# Mutating a nanobody against a Rap1a immunity protein

The starting design was a 124-residue nanobody modelled against a Rap1a immunity protein domain-containing protein.

Target sequence: MKKLIIIFLALIATPYGHAGTLNWYRVNCIEDSSKVGICNAVVSSTISGIISGYAVADKKPFFCENRYFASEYLHTANRFKPYAKSLTENTYTIKQQKSILLSDFIVEYLKSDLPLEECSDK

Starting nanobody: EVQLVESGGGLVQPGGSLRLSCAASGRTFRFHTMGWYRQAPGKGRELVAGIITGFDLPGYADSVKGRFTISRDNAKNTLYLQMNSLRPEDTAVYYCAFKRVTVRGGPVENYQYWGQGTLVTVSS

Backbone model:
Amino acid sequence: MKKLIIIFLALIATPYGHAGTLNWYRVNCIEDSSKVGICNAVVSSTISGIISGYAVADKKPFFCENRYFASEYLHTANRFKPYAKSLTENTYTIKQQKSILLSDFIVEYLKSDLPLEECSDK
Amino acid sequence: EVQLVESGGGLVQPGGSLRLSCAASGRTFRFHTMGWYRQAPGKGRELVAGIITGFDLPGYADSVKGRFTISRDNAKNTLYLQMNSLRPEDTAVYYCAFKRVTVRGGPVENYQYWGQGTLVTVSS
Repeated sequence: MKKLIIIFLALIATPYGHAGTLNWYRVNCIEDSSKVGICNAVVSSTISGIISGYAVADKKPFFCENRYFASEYLHTANRFKPYAKSLTENTYTIKQQKSILLSDFIVEYLKSDLPLEECSDK
Repeated sequence: EVQLVESGGGLVQPGGSLRLSCAASGRTFRFHTMGWYRQAPGKGRELVAGIITGFDLPGYADSVKGRFTISRDNAKNTLYLQMNSLRPEDTAVYYCAFKRVTVRGGPVENYQYWGQGTLVTVSS
């Protein structure tokens, strides 16, 4: 019983460095091509959650949400991967990638993709 | 177009300090990283310090850790390098470099902008 409690607490204490980081995405989605479905789903679900958060707050997002409707989530995830590949391979150190949350990195991507003033419904 | 201009280099005695500045002029973009590189005579160009702008996350080469501090001023679009406890081996031409990554045109595009360099000489 004490041994199981220690093991369980140790597993809970380390997840920050393994999942939810840019380093996790590099290892599992850029360097490993066998997980395309989960990799696209993580990005698409994160963007969908951001859009839902703005909708709940009755606020307009800082990016063109109509480019990120459900039918376009796969397109967005496919454009995200080359963006992340460029930064992880050419710009950020591995130590930096371990300290960047994937959700925060996706927010930075949305700021870079298409400014609000260039949305088609304007 | 973006132009980067370094300033603050010069001659300093060992143990002294200098503060380098890099000002961006022209069209203002969101840059993903800003950094300082140096090239000593007969050597390759090496990264000294960099900052990931979106996360304000600095990084340093081991040779300058604890002596140099990178910072920036968002309002002035200016990058700084505070160099303390200078040593003769820090003698080099120092360059600033800003990098921008975009996907607006579909394919990923990488833009890197360099300054002209500023000479730092550490000598008695």

Every structure and binding effect here came from computation, not experiment. Numbering runs sequentially along each chain, without an antibody scheme.

The nanobody lay across several target helices and their connecting loops, using all three of its binding loops, or CDRs. In CDR1, His32 hydrogen-bonded to target Tyr83 and Ser112. In CDR2, Ile52, Phe55 and Leu57 covered a patch running from target Tyr92 to Glu108. CDR3 gathered three valines around target Tyr83, while its Arg104 reached target Glu118.

Each step mutated the current lead, meaning the best design so far.

## Step 1: Histidine 32 to tryptophan, phenylalanine 55 to glycine, leucine 57 to tyrosine

Besides making its hydrogen bonds, His32 touched target Leu87. Phe55 rested on target Ile100, Asp104, Phe105 and Glu108, and Leu57 on target Gln96 and Ile100.

The trio was predicted to reduce affinity and was dropped. No reliable pose emerged. Removing the Phe55 ring may have cost packing, but either enlarged side chain could also have interfered.

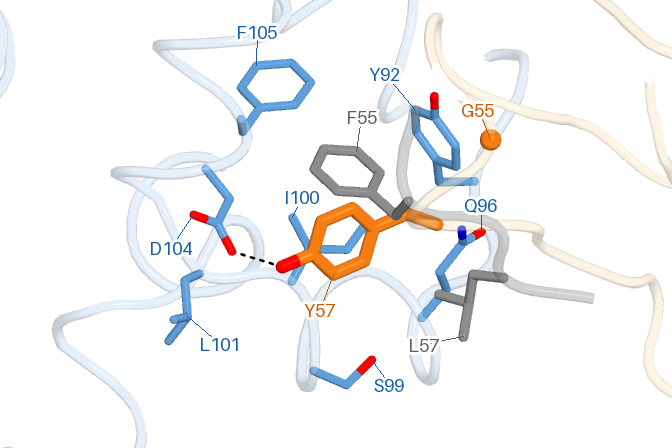
Leucine 57 to tyrosine and phenylalanine 55 to glycine near target Gln96, Ile100 and Phe105, with old side chains gray, new ones orange and target residues blue. Throughout, dashed lines are the polar contacts of just the one model drawn; the discussion ignores those that don't recur across predictions.

## Step 2: Arginine 104 to tyrosine

The nanobody's Arg104 formed a salt bridge with target Glu118.

Built from the starting design, this variant was the weaker predicted binder and was set aside. Its placement was uncertain, so the cause was too. Tyrosine removed a charge, but the trouble may have been fitting a rigid ring where a flexible chain had been.

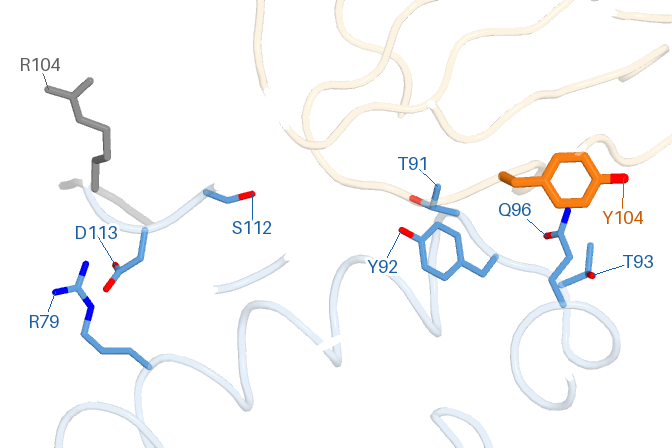
Arginine 104 to tyrosine, overlaid on the earlier pose, with target Arg79, Ser112 and Asp113.

## Step 3: Histidine 32 to aspartate, lysine 99 to histidine, glutamine 112 to glutamate

His32 bonded to target Tyr83 and Ser112. In CDR3, Lys99 hydrogen-bonded to target Thr91, while Gln112 had no lasting contact.

Versus the starting design, this was a far stronger predicted binder, and it became the current lead. Asp32 kept the bond to target Tyr83, His99 leaned on target Thr91, and the nanobody's Gly50 gained a backbone hydrogen bond to target Gln96. Shorter side chains may have let the nanobody settle closer, though no single mutation could be credited.

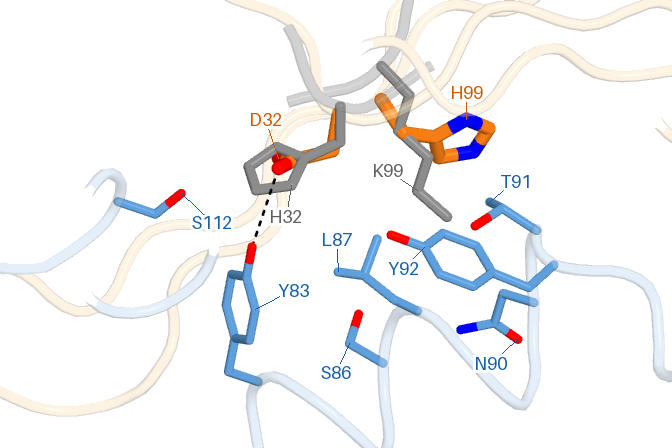
Histidine 32 to aspartate and lysine 99 to histidine beside target Tyr83, Leu87 and Thr91.

## Step 4: Proline 58 to threonine

Pro58, in CDR2, only grazed target Gln96.

For predicted binding, the mutation was detrimental, so proline stayed. Thr58 made no steady contact, and the nanobody's Gly50 and Leu57 both lost backbone hydrogen bonds to target Gln96, despite some added packing elsewhere. Proline restricts the backbone and probably held this stretch in shape for those bonds.

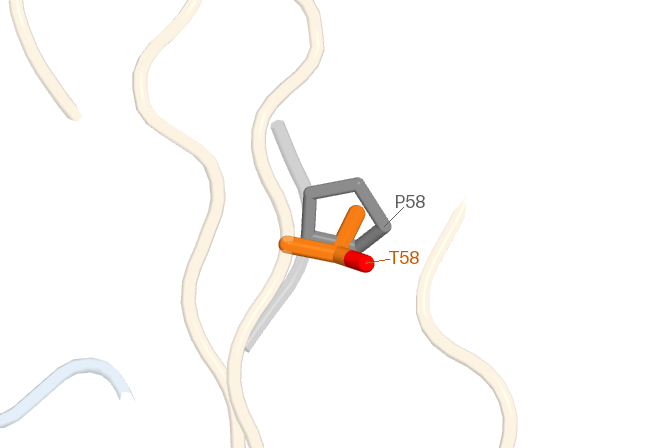
Proline 58 to threonine, with the old nanobody overlaid on the new pose and no target residue near enough to draw.

## Step 5: Glycine 105 to tryptophan

Gly105, in CDR3, lay just within reach of target Arg67 and Asp113.

Tryptophan was predicted to impair binding and was not kept. Its large ring merely brushed target Arg67, and the nanobody's His99 came off target Thr91, although its Arg30 gained contact with target Lys111. The bulk seemingly shifted the interface for little return.

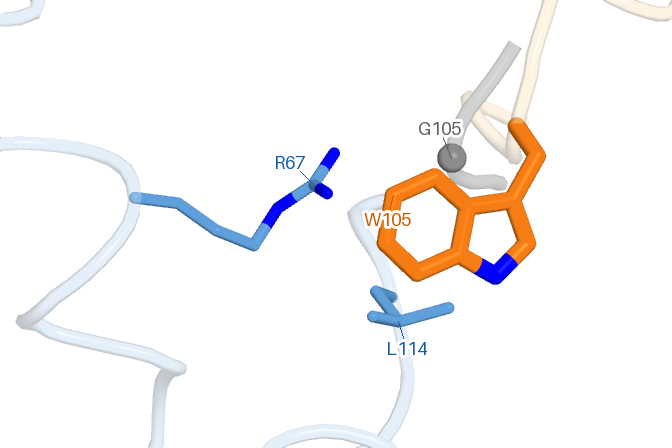
Glycine 105 to tryptophan beside target Arg67 and Leu114.

## Step 6: Glycine 54 to aspartate, proline 58 to alanine, asparagine 110 to serine

In CDR2, Gly54 skimmed target Glu108 and Pro58 skimmed target Gln96. In CDR3, Asn110 hydrogen-bonded to target Ser86.

In the model, this form performed far worse than the current lead and was discarded. It had no dependable pose. Aspartate may have been repelled by target Glu108, but losing proline's rigidity or shortening Asn110 could also have contributed.

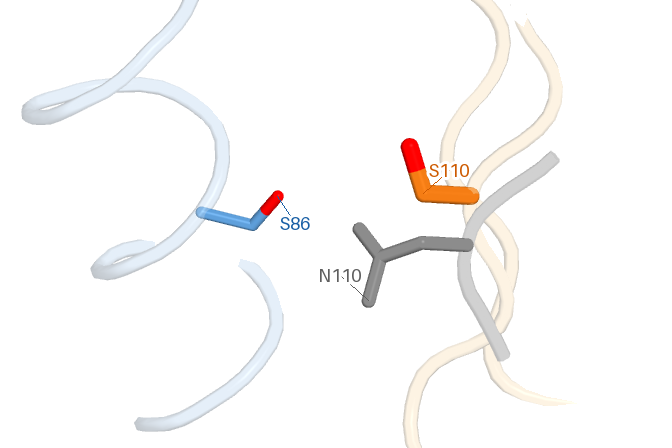
Asparagine 110 to serine beside target Ser86.

## Step 7: Glycine 105 to tyrosine

The nanobody's Gly105 still made only glancing contact with target Arg67 and Asp113.

The prediction marked tyrosine as sharply affinity-reducing, and glycine remained. Tyr105 reached target Lys122, but the nanobody lost Gly50's bond to target Gln96 and His99's packing against target Thr91. A new contact at the edge apparently came at the expense of more central ones.

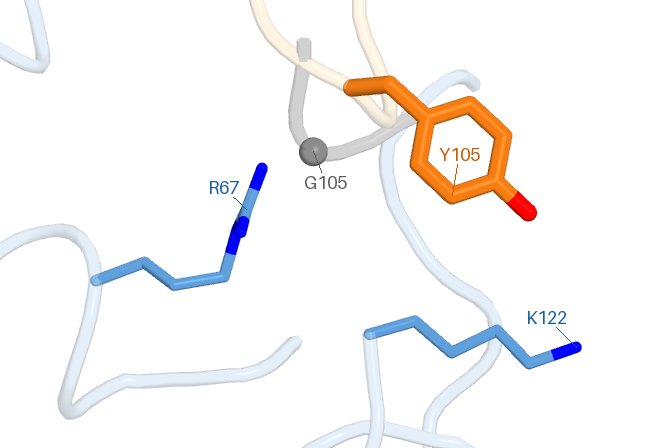
Glycine 105 to tyrosine with target Arg67 and Lys122.

## Step 8: Asparagine 110 to lysine

The nanobody's Asn110 held a hydrogen bond to target Ser86.

Made from the current lead, the lysine variant was the stronger predicted binder and replaced it. Lys110 lay against target Ser86 and bonded to its backbone. Elsewhere, the nanobody's Gly105 gained a backbone bond to target Asp113, and its Leu47 and Phe55 picked up target Thr91 and Phe105, respectively, while its Thr33 left Thr91. Lysine's length probably helped, offering carbons for packing and an amine that could reach a backbone carbonyl.

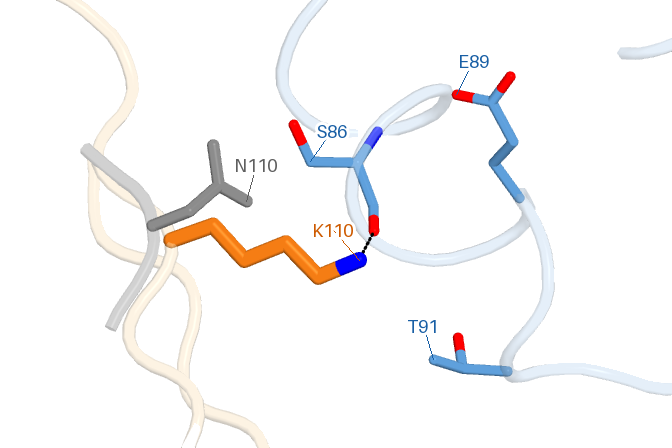
Asparagine 110 to lysine near target Ser86, Glu89 and Thr91.

## Step 9: Glycine 54 to asparagine

With no side chain, the nanobody's Gly54 scarcely met target Glu108.

Versus the current lead, this variant was expected to bind more strongly, and it was carried forward. Asn54 both rested on and hydrogen-bonded to target Glu108, and the nanobody's Thr33 regained target Thr91. A neutral amide suits a neighboring carboxylate, though simply filling the gap with a small, uncharged side chain may have been what mattered.

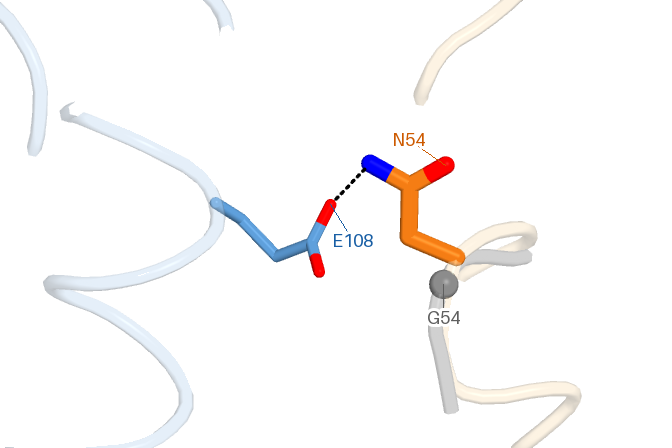
Glycine 54 to asparagine beside target Glu108.

## Step 10: Asparagine 54 to alanine, arginine 104 to serine, glutamate 109 to serine

Asn54 bonded to target Glu108. Arg104 paired with target Glu118 and shared a backbone-to-backbone hydrogen bond with target Ser112. Glu109, in CDR3, had no steady partner.

As far as predicted binding went, the combination was neutral, and the current lead stood. Ala54 still touched target Glu108, and Ser104 kept the backbone bond. The lost side-chain hydrogen bond and salt bridge therefore looked dispensable, unless the mutations offset one another.

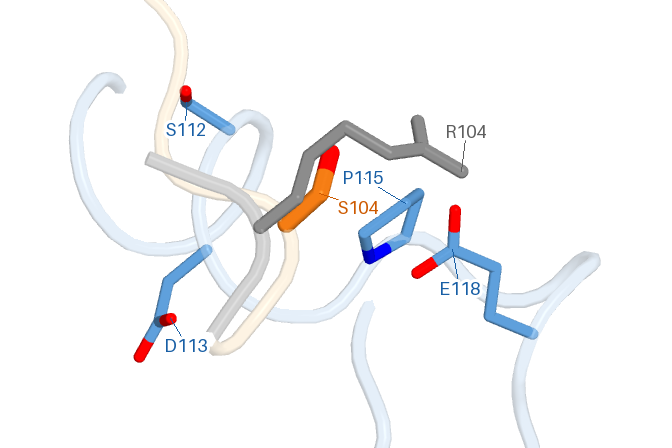
Arginine 104 to serine with target Ser112, Asp113, Pro115 and Glu118.

## Step 11: Phenylalanine 55 to asparagine

The nanobody's Phe55 spread its ring over target Ile100, Asp104, Phe105 and Glu108.

Asparagine was predicted to impair binding severely and was rejected. The model could not place the variant with confidence. A small polar amide probably could not replace a ring covering two hydrophobic residues and the carbon portions of two acidic ones. Here the loss traced to one position alone.

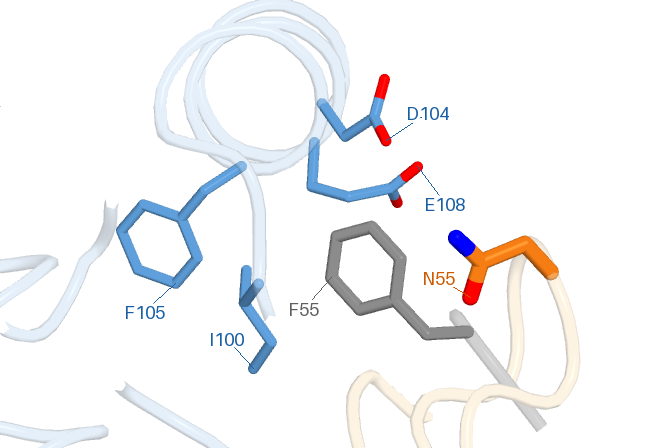
Phenylalanine 55 to asparagine among target Ile100, Asp104, Phe105 and Glu108.

## Step 12: Phenylalanine 55 to valine, leucine 57 to phenylalanine, glycine 106 to alanine

Phe55 and Leu57 shared target Ile100, and Leu57 also engaged target Gln96. Gly106, in CDR3, lightly touched target Arg79 and Asp113.

This form fared far worse than the current lead in predicted binding and was dropped. No trustworthy pose explained why. Keeping CDR2 hydrophobic may not have been enough without the matching shapes, although the CDR3 alanine could also have hurt.

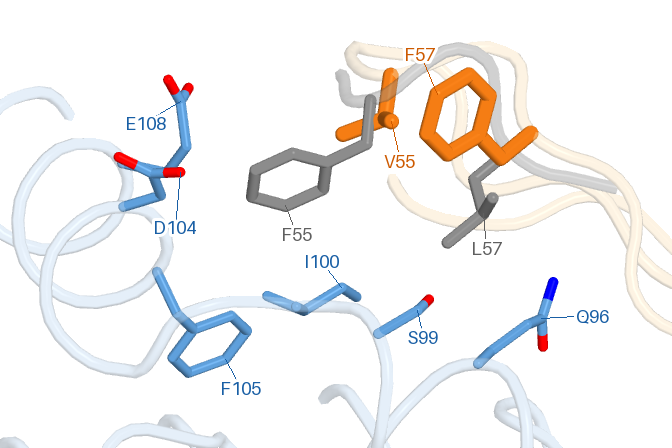
Phenylalanine 55 to valine and leucine 57 to phenylalanine, overlaid on the earlier pose, near target Gln96, Ile100 and Phe105.

## Step 13: Aspartate 32 to leucine, asparagine 54 to glycine, histidine 99 to threonine

In the current lead, Asp32 rested on target Leu87, Asn54 on target Glu108 and His99 on target Thr91.

The computed verdict was a large loss of affinity, so none was kept. The pose was unresolved. Restoring Gly54 presumably gave back the gain from step 9, but the effects of the other two mutations could not be separated.

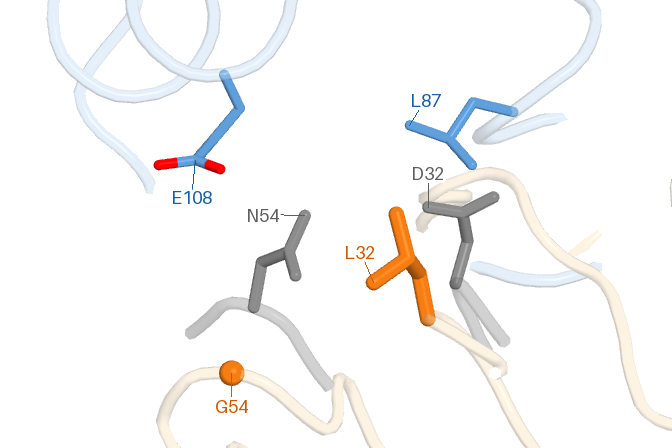
Aspartate 32 to leucine and asparagine 54 to glycine, overlaid on the earlier pose, with target Leu87 and Glu108.

## Step 14: Isoleucine 52 to valine, glycine 106 to asparagine, lysine 110 to glutamine

Ile52 sat against target Tyr92 and Gln96, Gly106 grazed target Arg79 and Asp113, and Lys110 bonded to the backbone of target Ser86.

Derived from the current lead, this variant was a much weaker predicted binder and went no further. It found no convincing pose. Trimming two contacting side chains and stiffening CDR3 were both plausible costs.

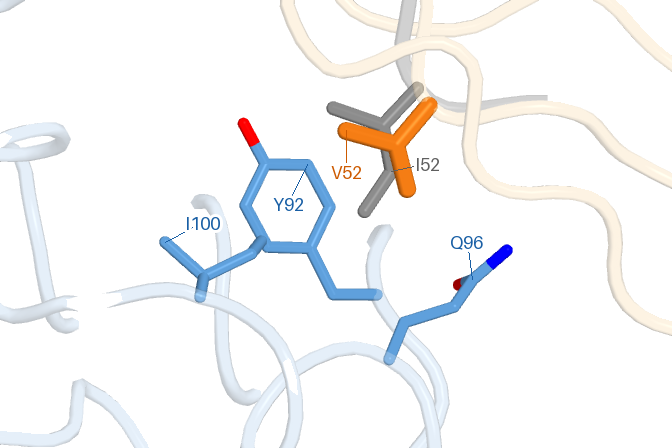
Isoleucine 52 to valine near target Tyr92, Gln96 and Ile100.

## Step 15: Isoleucine 52 to threonine, phenylalanine 55 to glutamate, valine 103 to asparagine

Ile52 and Phe55 supplied much of CDR2's packing. In CDR3, Val103 nestled among target Tyr83, Tyr109, Ser112 and Asp113.

Next to the current lead, the variant was expected to bind far more weakly and was discarded. Its contacts could not be assigned reliably. All three mutations made nonpolar side chains polar, and Glu55 may also have been repelled by target Asp104 and Glu108.

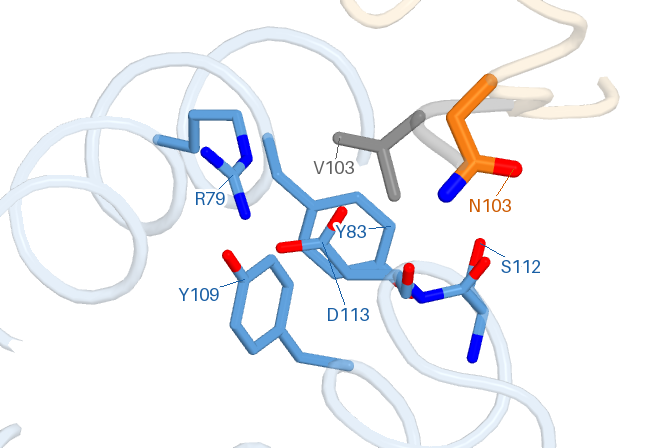
Valine 103 to asparagine, overlaid on the earlier pose, among target Tyr83, Tyr109, Ser112 and Asp113.

## Step 16: Glutamate 109 to leucine

The nanobody's Glu109 made no persistent contact with the target.

For modelled binding, leucine was neutral, and the current lead kept its glutamate. Leu109 found no partner either, which probably explained why exchanging a charge for a greasy side chain mattered so little.

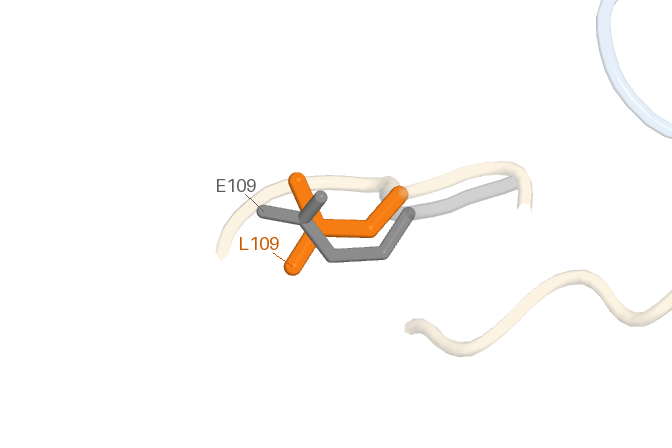
Glutamate 109 to leucine, with no target residue near enough to draw.

## Step 17: Glycine 50 to alanine, isoleucine 52 to leucine, glycine 105 to valine

Gly50 and Gly105 made backbone hydrogen bonds to target Gln96 and Asp113, respectively. Ile52 touched target Tyr92 and Gln96.

Together, the mutations were predicted to impair binding greatly and were not adopted. Ala50 and Leu52 preserved their contacts, but Val105 lost its bond. Nearby CDR3 backbone groups bonded to target Arg79, while the nanobody's Val108 left target Tyr83 and its Thr33 and Leu47 left target Thr91. Given the earlier replacements of Gly105, valine was the likeliest cause, though it was not tested alone.

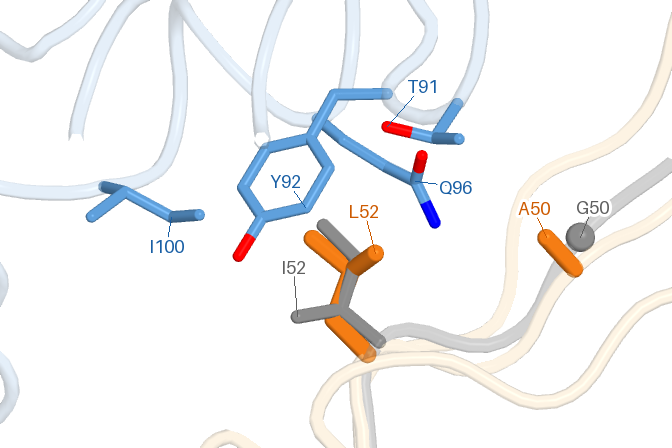
Isoleucine 52 to leucine and glycine 50 to alanine near target Thr91, Tyr92 and Gln96.

## The final design

The best design was the one from step 9. It carried histidine 32 to aspartate, glycine 54 to asparagine, lysine 99 to histidine, asparagine 110 to lysine and glutamine 112 to glutamate. Its predicted binding was far better than the starting design's, and its interface was modelled with confidence.

Final nanobody: EVQLVESGGGLVQPGGSLRLSCAASGRTFRFDTMGWYRQAPGKGRELVAGIITNFDLPGYADSVKGRFTISRDNAKNTLYLQMNSLRPEDTAVYYCAFHRVTVRGGPVEKYEYWGQGTLVTVSS

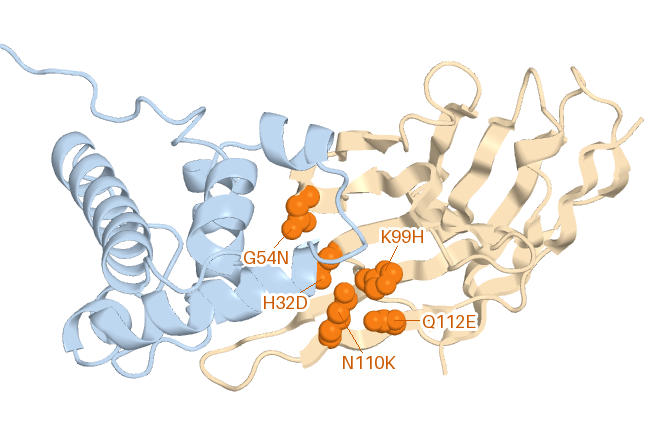
The final complex, with the target pale blue, the nanobody pale orange and side chains that differ from the start as orange spheres.

## What this target wants from a binder

The predictions favored keeping two hydrophobic patches. In CDR2, the aromatic Phe55 against target Ile100 and Phe105 had the clearest support, flanked by Ile52 and Leu57. In CDR3, Val101, Val103 and Val108 surrounded target Tyr83, although none was mutated alone.

Around those patches, they favored lysine at nanobody position 110, reaching the backbone of target Ser86, and a small, uncharged side chain at position 54 against target Glu108. The nanobody's Asp32, His99 and Glu112 were favored as a group. Its position 109 was tolerant, and its Arg104 salt bridge appeared optional, though tyrosine there was disfavored.

The predictions argued against making nanobody Phe55 small or polar, replacing Pro58, or adding bulk at Gly105. Those last two residues offered little contact surface, yet appeared to help the loops sit against target Thr91 and Gln96.